Substitutions in a minibinder against a UspA domain-containing protein

The starting design is a 93-residue minibinder that lays its first strand alongside a strand of the target, a UspA domain-containing protein from Conifers II, and rests its first helix on a neighbouring target loop. All structures and outcomes described here are computed predictions, not experimental measurements.

Target sequence: MMEGVKGRRVLVAVDVSEQSMHALKWAVDNLQLSSADTLILCHAKRLPAAYEGLGGPGFLLTPEVSLSLEKYVDRIAEDVMNKAREICSGSQVKVEEEIVKGDARESLCEAVQKFEADFLVIGSHGYGTIKRSFLGSVSDYCAHHAKCPVLIVKKPHHH

Starting binder sequence: MKEPIVSTELLEKLLEHFDVVAIYRYKDGSVSLILLYNGPLAQFNEALEKMREGRKLEPATKYDPARGRKMFQSTADTLEEAKAFAERAIAAL

This is the structural model for those sequences.
């Protein structure tokens, strides 16, 4: 049993998916977050796979294409944070917004330590997840590698 | 090169039955496991009775009516004990 009134630092992985936004809302509604706590909204910003594999040896990314891809990725990150901010707007918790670069699996696990998170909240599925399983590759990876407790939150199926 | 806390197969099985799964292995090798059940209270209570066969459950393994929370919690000394607890919870449901 925990004693004292030490604030908690809760890192929540957010992306464009409904599953990540559900996990964030669950955290806000269920973790009894107070003004002593900090909710860290963390988005892994990654260039599309097309950026890395735009054709074979004869294909080149021009500065114009590279800039356009970066602007697209930045706009996605802004949209994610806007949506996440709305979900947090009714809570007294302190909110920090952090964008990390790279593959979400490694970036989120590293973010836990970098931002001194006490635990990580992540949706069971996320962006680019195969929809036929309950567990996405990012949540699976974090459950196995993160250096803090990982709470995997499943969005209930509709019916 | 760290060994996984639990297998991907077990995580998927847990997510079939629980809306929230939390797992952590501490430096001393002990494992904390929290599973939030989203099904009927009667089924949860029946599962708890099955799981109490000669073994005391942690105080947090209970229904909390103030929060509507049906929770299975284990702090096990080893990963194998945590895995066994998880499988017992699934089997009891």
């Amino acid at each position: 049993m925990m004693e004292g009134v030490k604030g908690r630092r809760v890192l929540v992985a957010v992306d464009v998916s409904e599953q990540s936004m559900h996990a964030l809302k669950w955290a806000v509604d269920n973790l009894q977050l107070s003004s002593a706590d900090t909710l860290i909204l963390c988005h892994a910003k990654r260039l599309p796979a097309a950026y890395e594999g735009l054709g074979g040896p004869g294909f080149l990314l021009t500065p114009e294409v590279s800039l356009s891809l970066e602007k697209y990725v930045d706009r996605i990150a802004e949209d994610v944070m806007n949506k996440a901010r709305e979900i947090c707007s009714g809570s007294q918790v302190k909110v920090e917004e952090e964008i990390v670069k790279g593959d979400a699996r490694e970036s989120l696990c590293e973010a836990v330590q970098k931002f001194e998170a006490d635990f990580l909240v992540i949706g069971s599925h996320g962006y680019g997840t195969i929809k036929r399983s309950f567990l996405g590759s990012v949540s699976d990876y974090c459950a196995h590698h993160a250096k803090c407790p990982v709470l995997i939150v499943k969005k209930p199926h509709h019916h | 090169m760290k060994e996984p806390i639990v297998s991907t197969e077990l995580l998927e099985k847990l997510l079939e039955h629980f809306d929230v799964v939390a797992i952590y292995r501490y430096k001393d090798g002990s494992v904390s496991l929290i599973l939030l059940y989203n099904g009927p209270l009667a089924q949860f209570n029946e599962a708890l009775e099955k799981m109490r066969e000669g073994r005391k459950l942690e105080p947090a393994t209970k229904y909390d009516p103030a929060r509507g929370r049906k929770m299975f919690q284990s702090t096990a000394d080893t990963l194998e004990e945590a895995k066994a607890f998880a499988e017992r919870a699934i089997a009891a449901l």

Binder Asp19, Val21 and Ile23 form backbone hydrogen bonds with target Lys154, Ile152 and Val150, respectively. On the binder helix, Leu11, Glu12, Leu15 and Glu16 cover the hydrophobic patch at target Phe134 and Leu135. The binder's N-terminal region meets a target helix at Asp140 and His144.

Trial 1. Binder Leu15 changes to Asp. The leucine sits against target Phe134, Leu135 and Ile152, and its backbone hydrogen-bonds to Lys154. With Asp in place, predicted binding is far worse than for the baseline, here the starting design. No reliable bound arrangement emerges, probably because burying a carboxylate among hydrophobic side chains is costly. Leu15 stays.

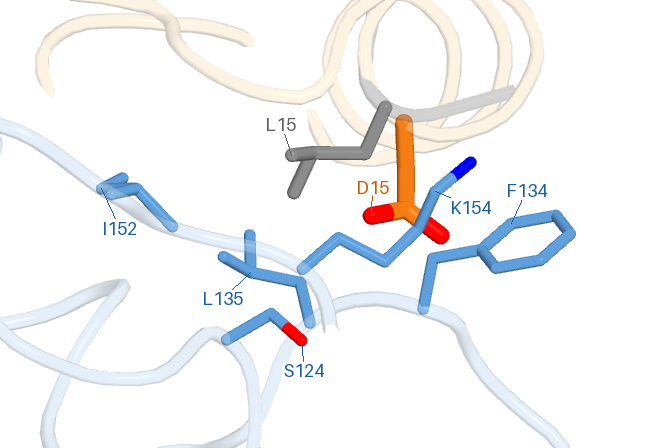
Leu15 to Asp, overlaid on the baseline pose near target Phe134, Leu135 and Ile152, with the old side chain gray, the new one orange and target residues blue. Each close-up shows one of several predicted models, with close polar atoms joined by dashes; the discussion ignores those that don't recur across predictions.

Trial 2. Binder Arg69, on the fourth strand and without steady target contact, changes to Gln. Introducing Gln is expected to leave binding about the same. It only grazes target Asn30, suggesting a peripheral position. The baseline keeps Arg69.

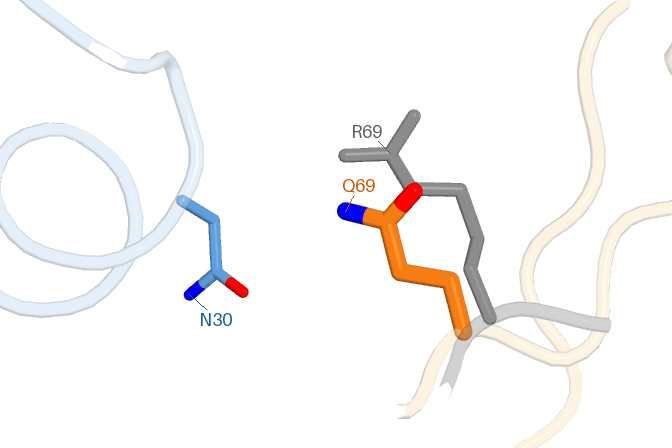
Arg69 to Gln, with target Asn30.

Trial 3. Binder Glu12, which lies against target Leu135, changes to Arg. Relative to the baseline, predicted binding deteriorates, and the binder's placement becomes uncertain. The reversed charge or greater length may suit this loop poorly. Glu12 is retained.

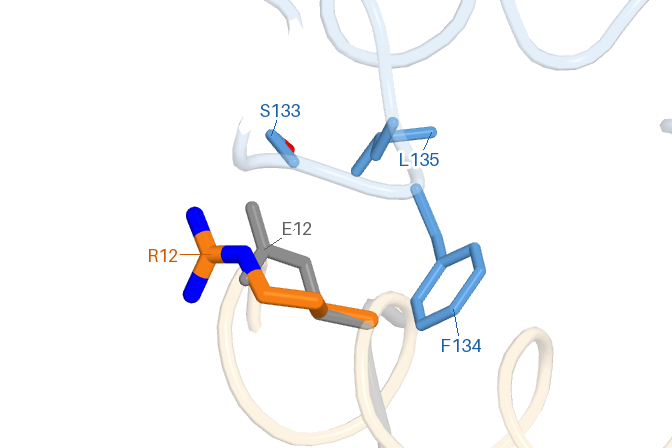
Glu12 to Arg, with target Ser133, Phe134 and Leu135.

Trial 4. The binder takes Val6 to Ala, Thr8 to Val, Glu12 to Asp and Arg67 to Ser together. In the baseline, the Val6 backbone hydrogen-bonds to target His144 and Thr8 to target Asp140, while Glu12 meets target Leu135 and Arg67 brushes target Gln32. The variant is predicted to bind far less tightly, has no dependable pose and is dropped. Valine lacks threonine's hydroxyl and aspartate has less reach than glutamate, but no single cause is isolated.

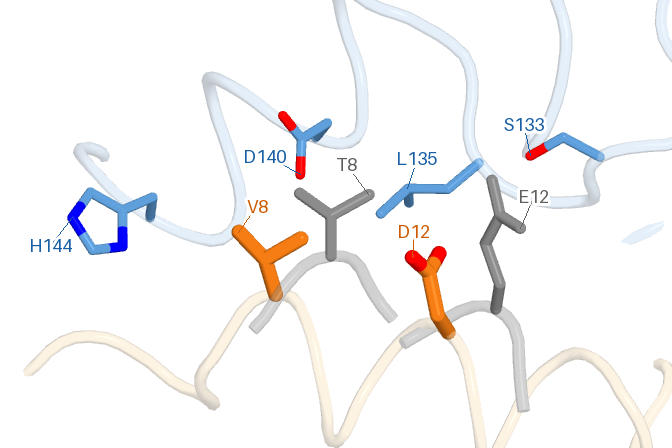
Glu12 to Asp and Thr8 to Val, with target Ser133, Leu135, Asp140 and His144.

Trial 5. Binder Leu15, nestled among target Phe134, Leu135 and Ile152, changes to Trp. With Trp in place, modelled binding is far worse, and the complex is poorly defined. Together with the aspartate result, this suggests a site that needs both hydrophobicity and moderate size. Leu15 stays.

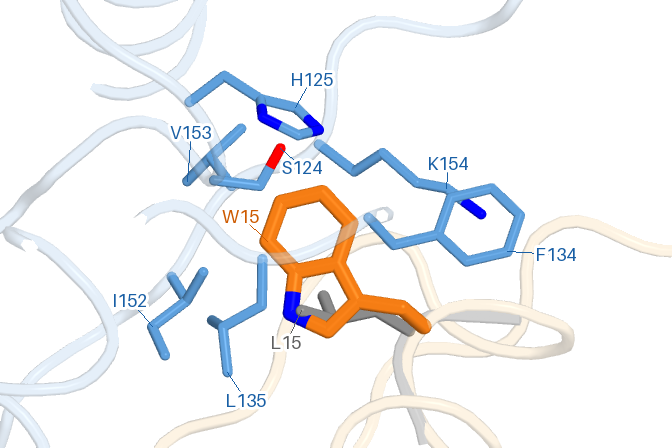
Leu15 to Trp, overlaid on the baseline pose near target Phe134, Leu135 and Ile152.

Trial 6. Binder Phe18, in the loop before the first strand and only lightly touching target Lys154, changes to His. The substitution is expected to lower binding and is not kept. No clear pose results, and so faint an original contact does not explain the loss.

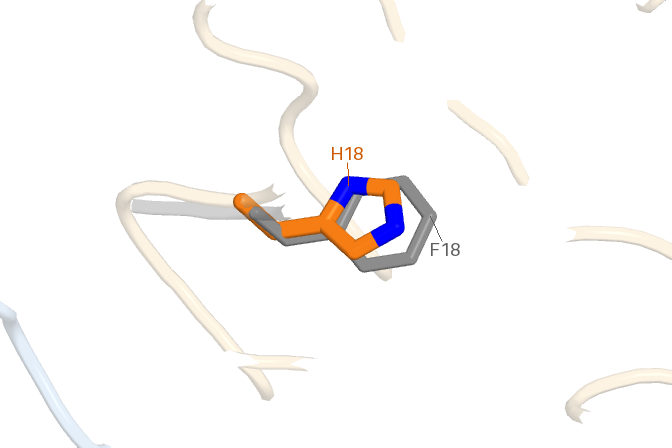
Phe18 to His, with no target residue near enough to show.

Trial 7. The binder takes Leu11 to Val, Glu12 to Asp, Tyr24 to Gln and Arg69 to Asn. Leu11 and Glu12 touch target Leu135, Tyr24 lies over target Lys147, Cys148 and Pro149, and Arg69 has no lasting contact. Predicted binding deteriorates sharply, leaving no trustworthy placement. Shorter side chains may cover target Leu135 less well, although the individual effects cannot be separated. The baseline stands.

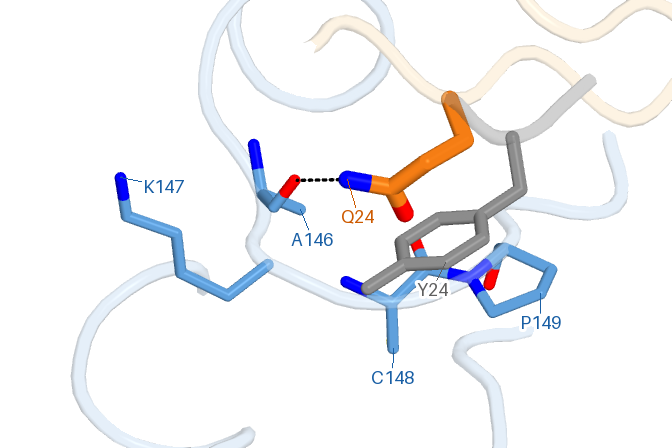
Tyr24 to Gln, with target Lys147, Cys148 and Pro149.

Trial 8. Binder Ile5, a loop residue skimming target Ala143 and His144, changes to Ala. The variant is predicted to bind about as tightly as the baseline. Alanine still brushes His144, while binder Pro4 loses its packing there, so these contacts seem to contribute little. Ile5 remains.

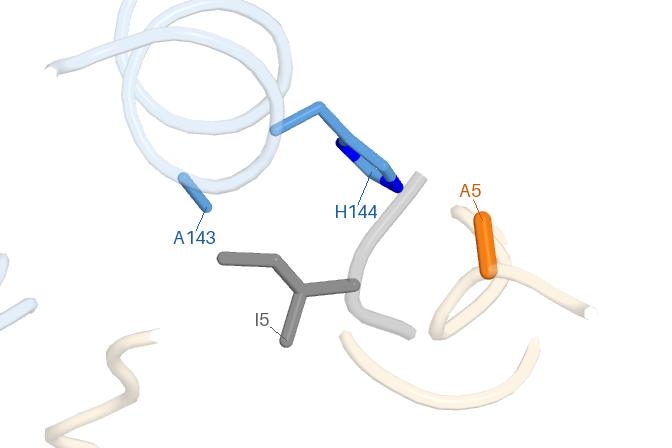
Ile5 to Ala, with target Ala143 and His144.

Trial 9. Binder Tyr24, on the first strand against target Lys147, Cys148 and Pro149, changes to Met. With Met in place, computed binding is about the same. Methionine keeps only the Pro149 contact, and binder Arg25 gains a hydrogen bond to the target Ala143 backbone, which may compensate. The substitution is not adopted.

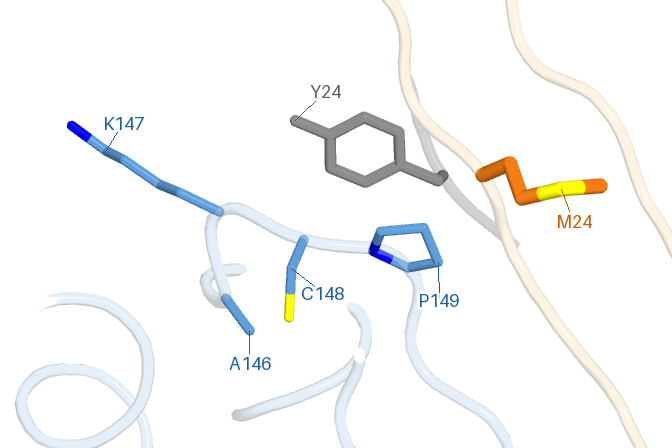
Tyr24 to Met, with target Lys147, Cys148 and Pro149.

Trial 10. Binder Glu12, next to target Leu135, changes to His. Introducing His is predicted to lower binding greatly, and no reliable pose is found. Histidine is mostly neutral, so the loss of glutamate's charge or shape may be what it shares with arginine here. Glu12 stays.

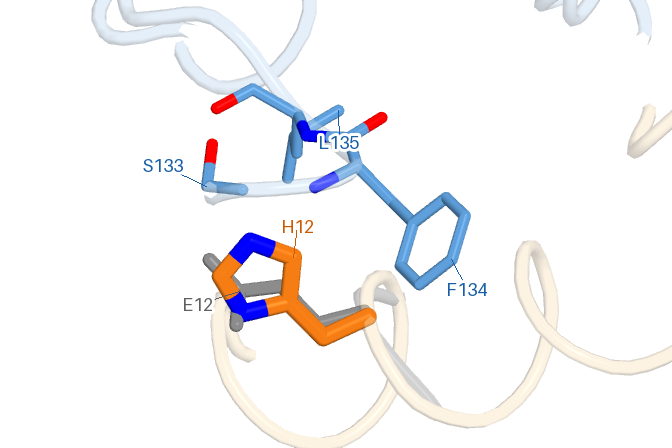
Glu12 to His, with target Ser133, Phe134 and Leu135.

Trial 11. Binder Asp19, which holds target Lys154 through backbone pairing and a salt bridge, changes to Trp. Relative to the baseline, modelled binding weakens, and the docking becomes uncertain. Tryptophan cannot form the salt bridge, and its bulk may disturb the start of the paired strand. Asp19 is retained.

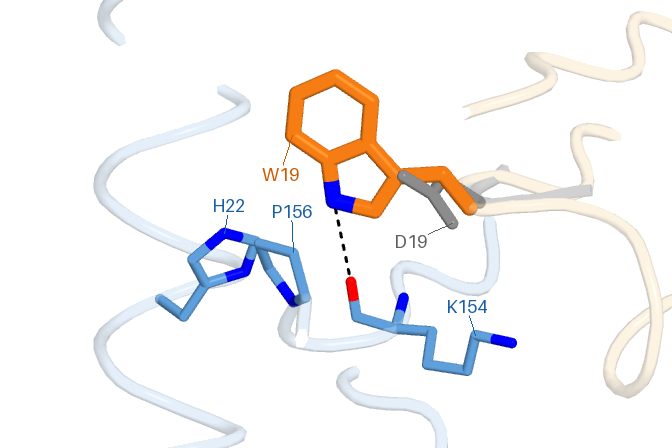
Asp19 to Trp, with target His22, Lys154 and Pro156.

Trial 12. Binder Glu12, contacting target Leu135 from the first helix, changes to Pro. The variant is expected to bind far less tightly and cannot be placed with confidence. Besides removing the glutamate side chain, proline lacks an amide hydrogen and probably distorts the helix. The baseline is unchanged.

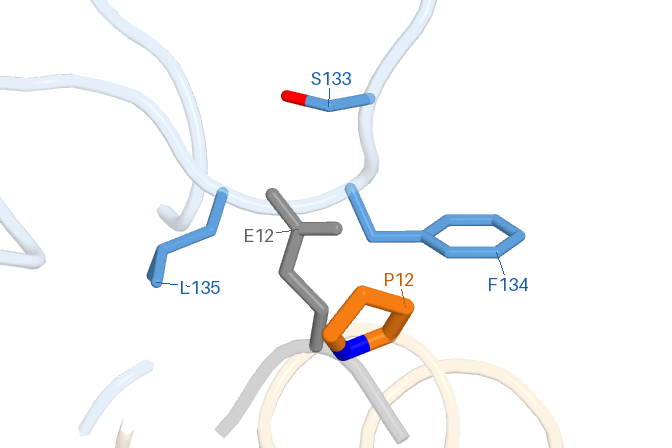
Glu12 to Pro, overlaid on the baseline pose near target Ser133, Phe134 and Leu135.

Trial 13. Binder Phe18, in glancing contact with target Lys154, changes to Leu. With Leu in place, predicted binding is worse and the pose unresolved. Since neither His nor Leu serves as well, the phenyl ring may support the binder's own helix-to-strand junction, though the target contacts cannot confirm this. Phe18 stays.

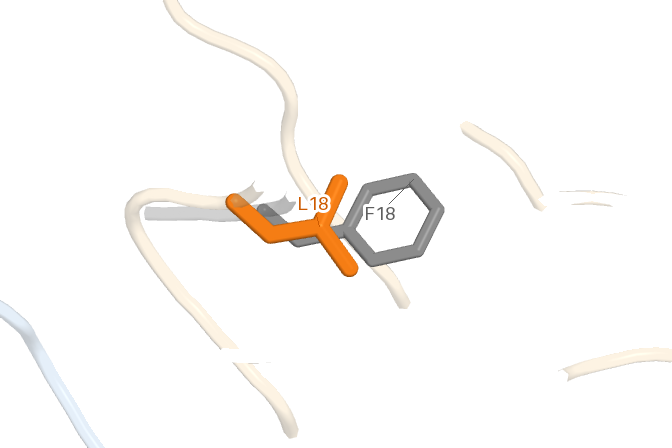
Phe18 to Leu, with no target residue near enough to show.

Trial 14. Binder Val6, whose backbone hydrogen-bonds to target His144, changes to Thr. Introducing Thr is predicted to raise binding, and this variant becomes the baseline. Thr6 itself makes no steady contact, and binder Pro4 leaves His144. Instead, binder Ser7 hydrogen-bonds to and rests against His144, and binder Ile23 gains packing with target Ala143. The benefit appears indirect, perhaps because the polar side chain resettles the start of the helix.

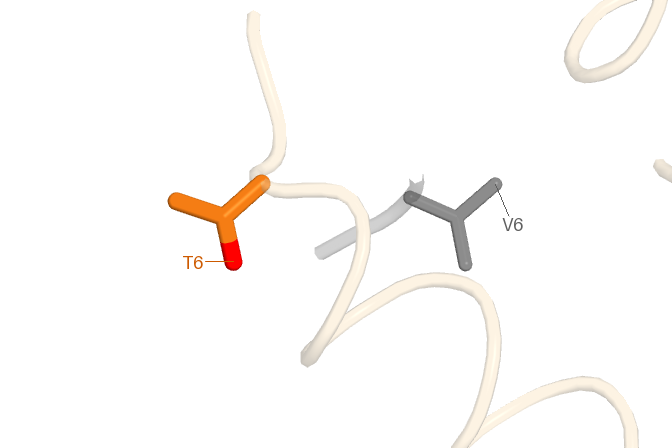
Val6 to Thr, with the earlier binder overlaid on the variant's pose and no target residue near enough to show.

Trial 15. Binder Tyr24, lying over target Lys147, Cys148 and Pro149, changes to His. Predicted binding improves, and His24 joins Thr6 in the baseline. Histidine keeps the Cys148 and Pro149 contacts but not Lys147. A compact ring may fit this loop better than tyrosine or flexible methionine, although no new contact explains the gain.

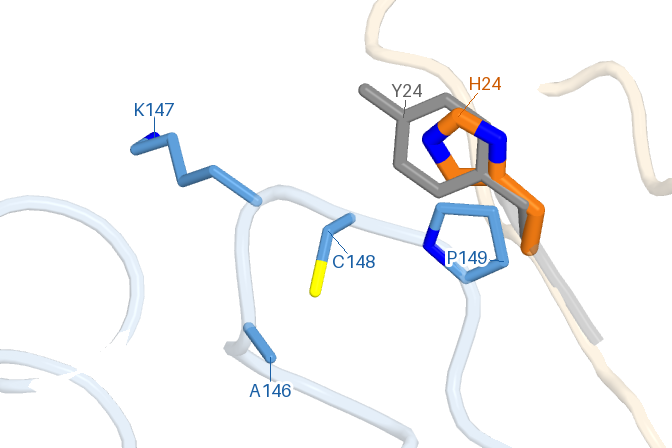
Tyr24 to His, with target Lys147, Cys148 and Pro149.

Trial 16. Binder Asn45, on the second helix and without persistent target contact, changes to Gln. The variant is modelled to bind about as tightly as the baseline. The longer amide also finds no steady partner, which probably accounts for the neutral result. It is not carried forward.

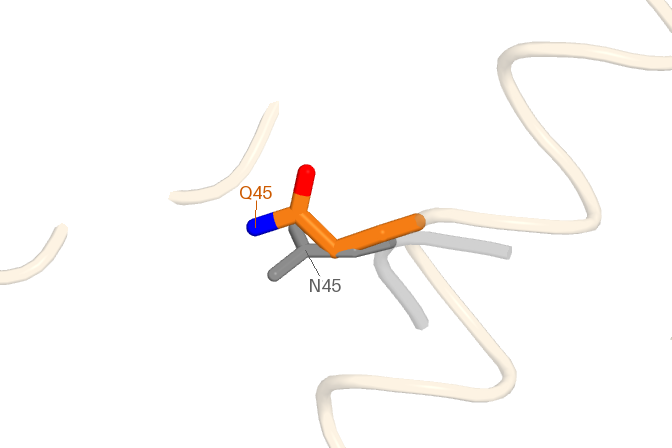
Asn45 to Gln, with no target residue near enough to show.

Trial 17. The binder takes Lys27 to Glu in a loop, Gln43 to Glu and Asn45 to Gln in the second helix, and Lys83 to Arg in the third. None of the old residues steadily touches the target. With these in place, predicted binding is far better, and the whole set enters the baseline. Gln45 now hydrogen-bonds to target Arg8 and the Asn30 backbone and lies against Leu31 and Gln32, while the other new residues have no steady contacts. Binder Arg25 gains hydrogen bonds to target His144 and the Ala143 backbone, and the binder Glu16 backbone bonds to target Lys154. Because Gln45 alone is neutral, the gain requires at least one companion substitution. The more negative surface may help the binder settle so that Gln45 can engage.

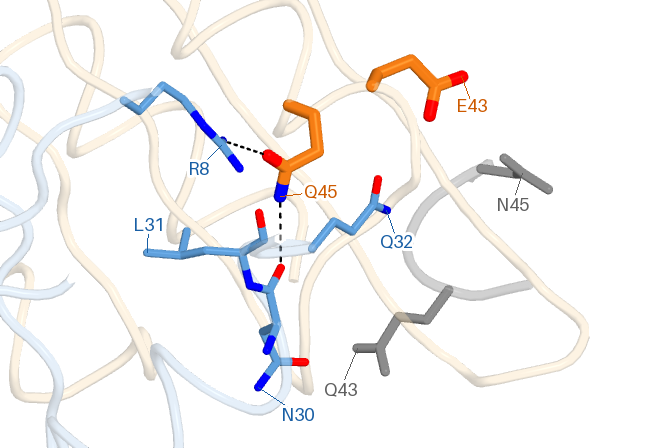
Asn45 to Gln and Gln43 to Glu, with the earlier binder overlaid on the variant's pose near target Arg8, Asn30, Leu31 and Gln32.

Trial 18. The binder takes Ser7 to Glu, Thr8 to Ser, His24 to Gln and Gln45 to Asn. The old residues engage, respectively, target His144, Asp140, the Cys148–Pro149 loop, and Arg8 with the Asn30–Gln32 segment. Introducing the set is expected to lower binding greatly, so the baseline stands. Glu7 touches His144 without a hydrogen bond, Ser8 keeps its bond to Asp140 but loses the packing, Gln24 touches only Pro149, and Asn45 disengages. Binder Arg25 also loses its bond to His144, and binder Pro40 and Phe44 lose their packing with target Asn30 and Trp26. The interface seems to loosen broadly, with no one substitution shown to be responsible.

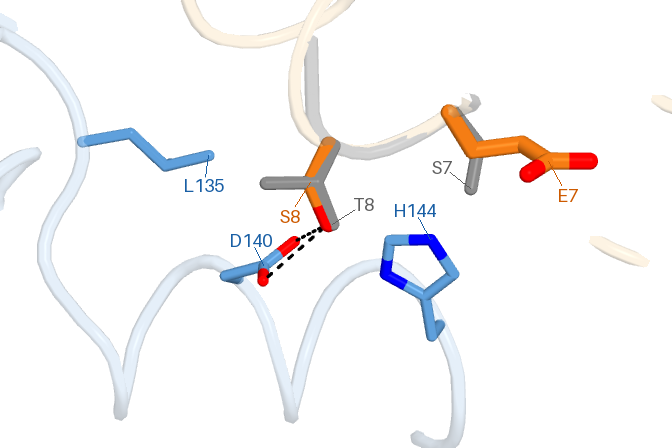
Thr8 to Ser and Ser7 to Glu, with target Leu135, Asp140 and His144.

The best design overall comes from trial 17. It carries Val6 to Thr, Tyr24 to His, Lys27 to Glu, Gln43 to Glu, Asn45 to Gln and Lys83 to Arg. Its predicted binding is far better than that of the starting design, and its interface is modelled with confidence.

Final binder sequence: MKEPITSTELLEKLLEHFDVVAIHRYEDGSVSLILLYNGPLAEFQEALEKMREGRKLEPATKYDPARGRKMFQSTADTLEEARAFAERAIAAL

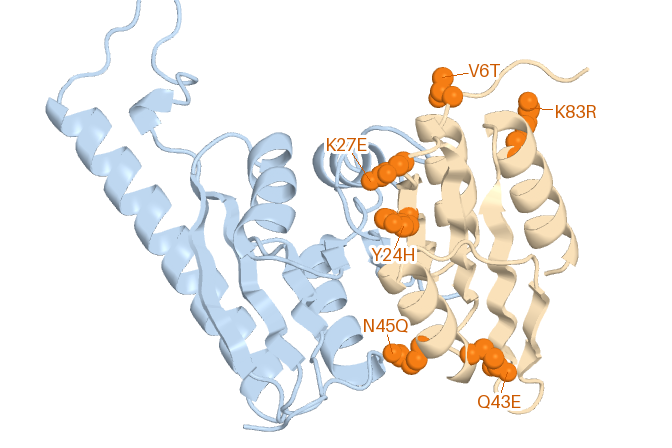
The final complex, with the target pale blue, the binder pale orange and side chains that differ from the start as orange spheres.

Against this target, the predictions favor a binder strand, residues 19 to 23, paired with target Val150 to Lys154 and flanked by hydrophobic packing. Binder Leu11 and Leu15 cover the target's Phe134–Leu135 patch, with a medium-sized aliphatic side chain preferred at 15. Binder Val20, Leu36 and Phe44 meet target Trp26, and binder Leu48 meets target Phe119 and Leu151, although these positions are untested, as is the salt bridge from binder Arg52 to target Asp118.

Around this core, the predictions favor polar side chains of suitable reach. Binder Glu12 hydrogen-bonds to the backbone of target Phe134 and Leu135 in the final model, which may explain its sensitivity. The favored arrangement also has small hydroxyl residues at binder positions 6 to 8, His24 against target Pro149, Arg25 at target His144, and Gln45 at target Arg8 when its companion substitutions are present. The predictions argue against acidic or bulky residues at 15, against Arg, His or Pro at 12, against Trp at 19, and against His or Leu in place of Phe18, however slight its contact with the target.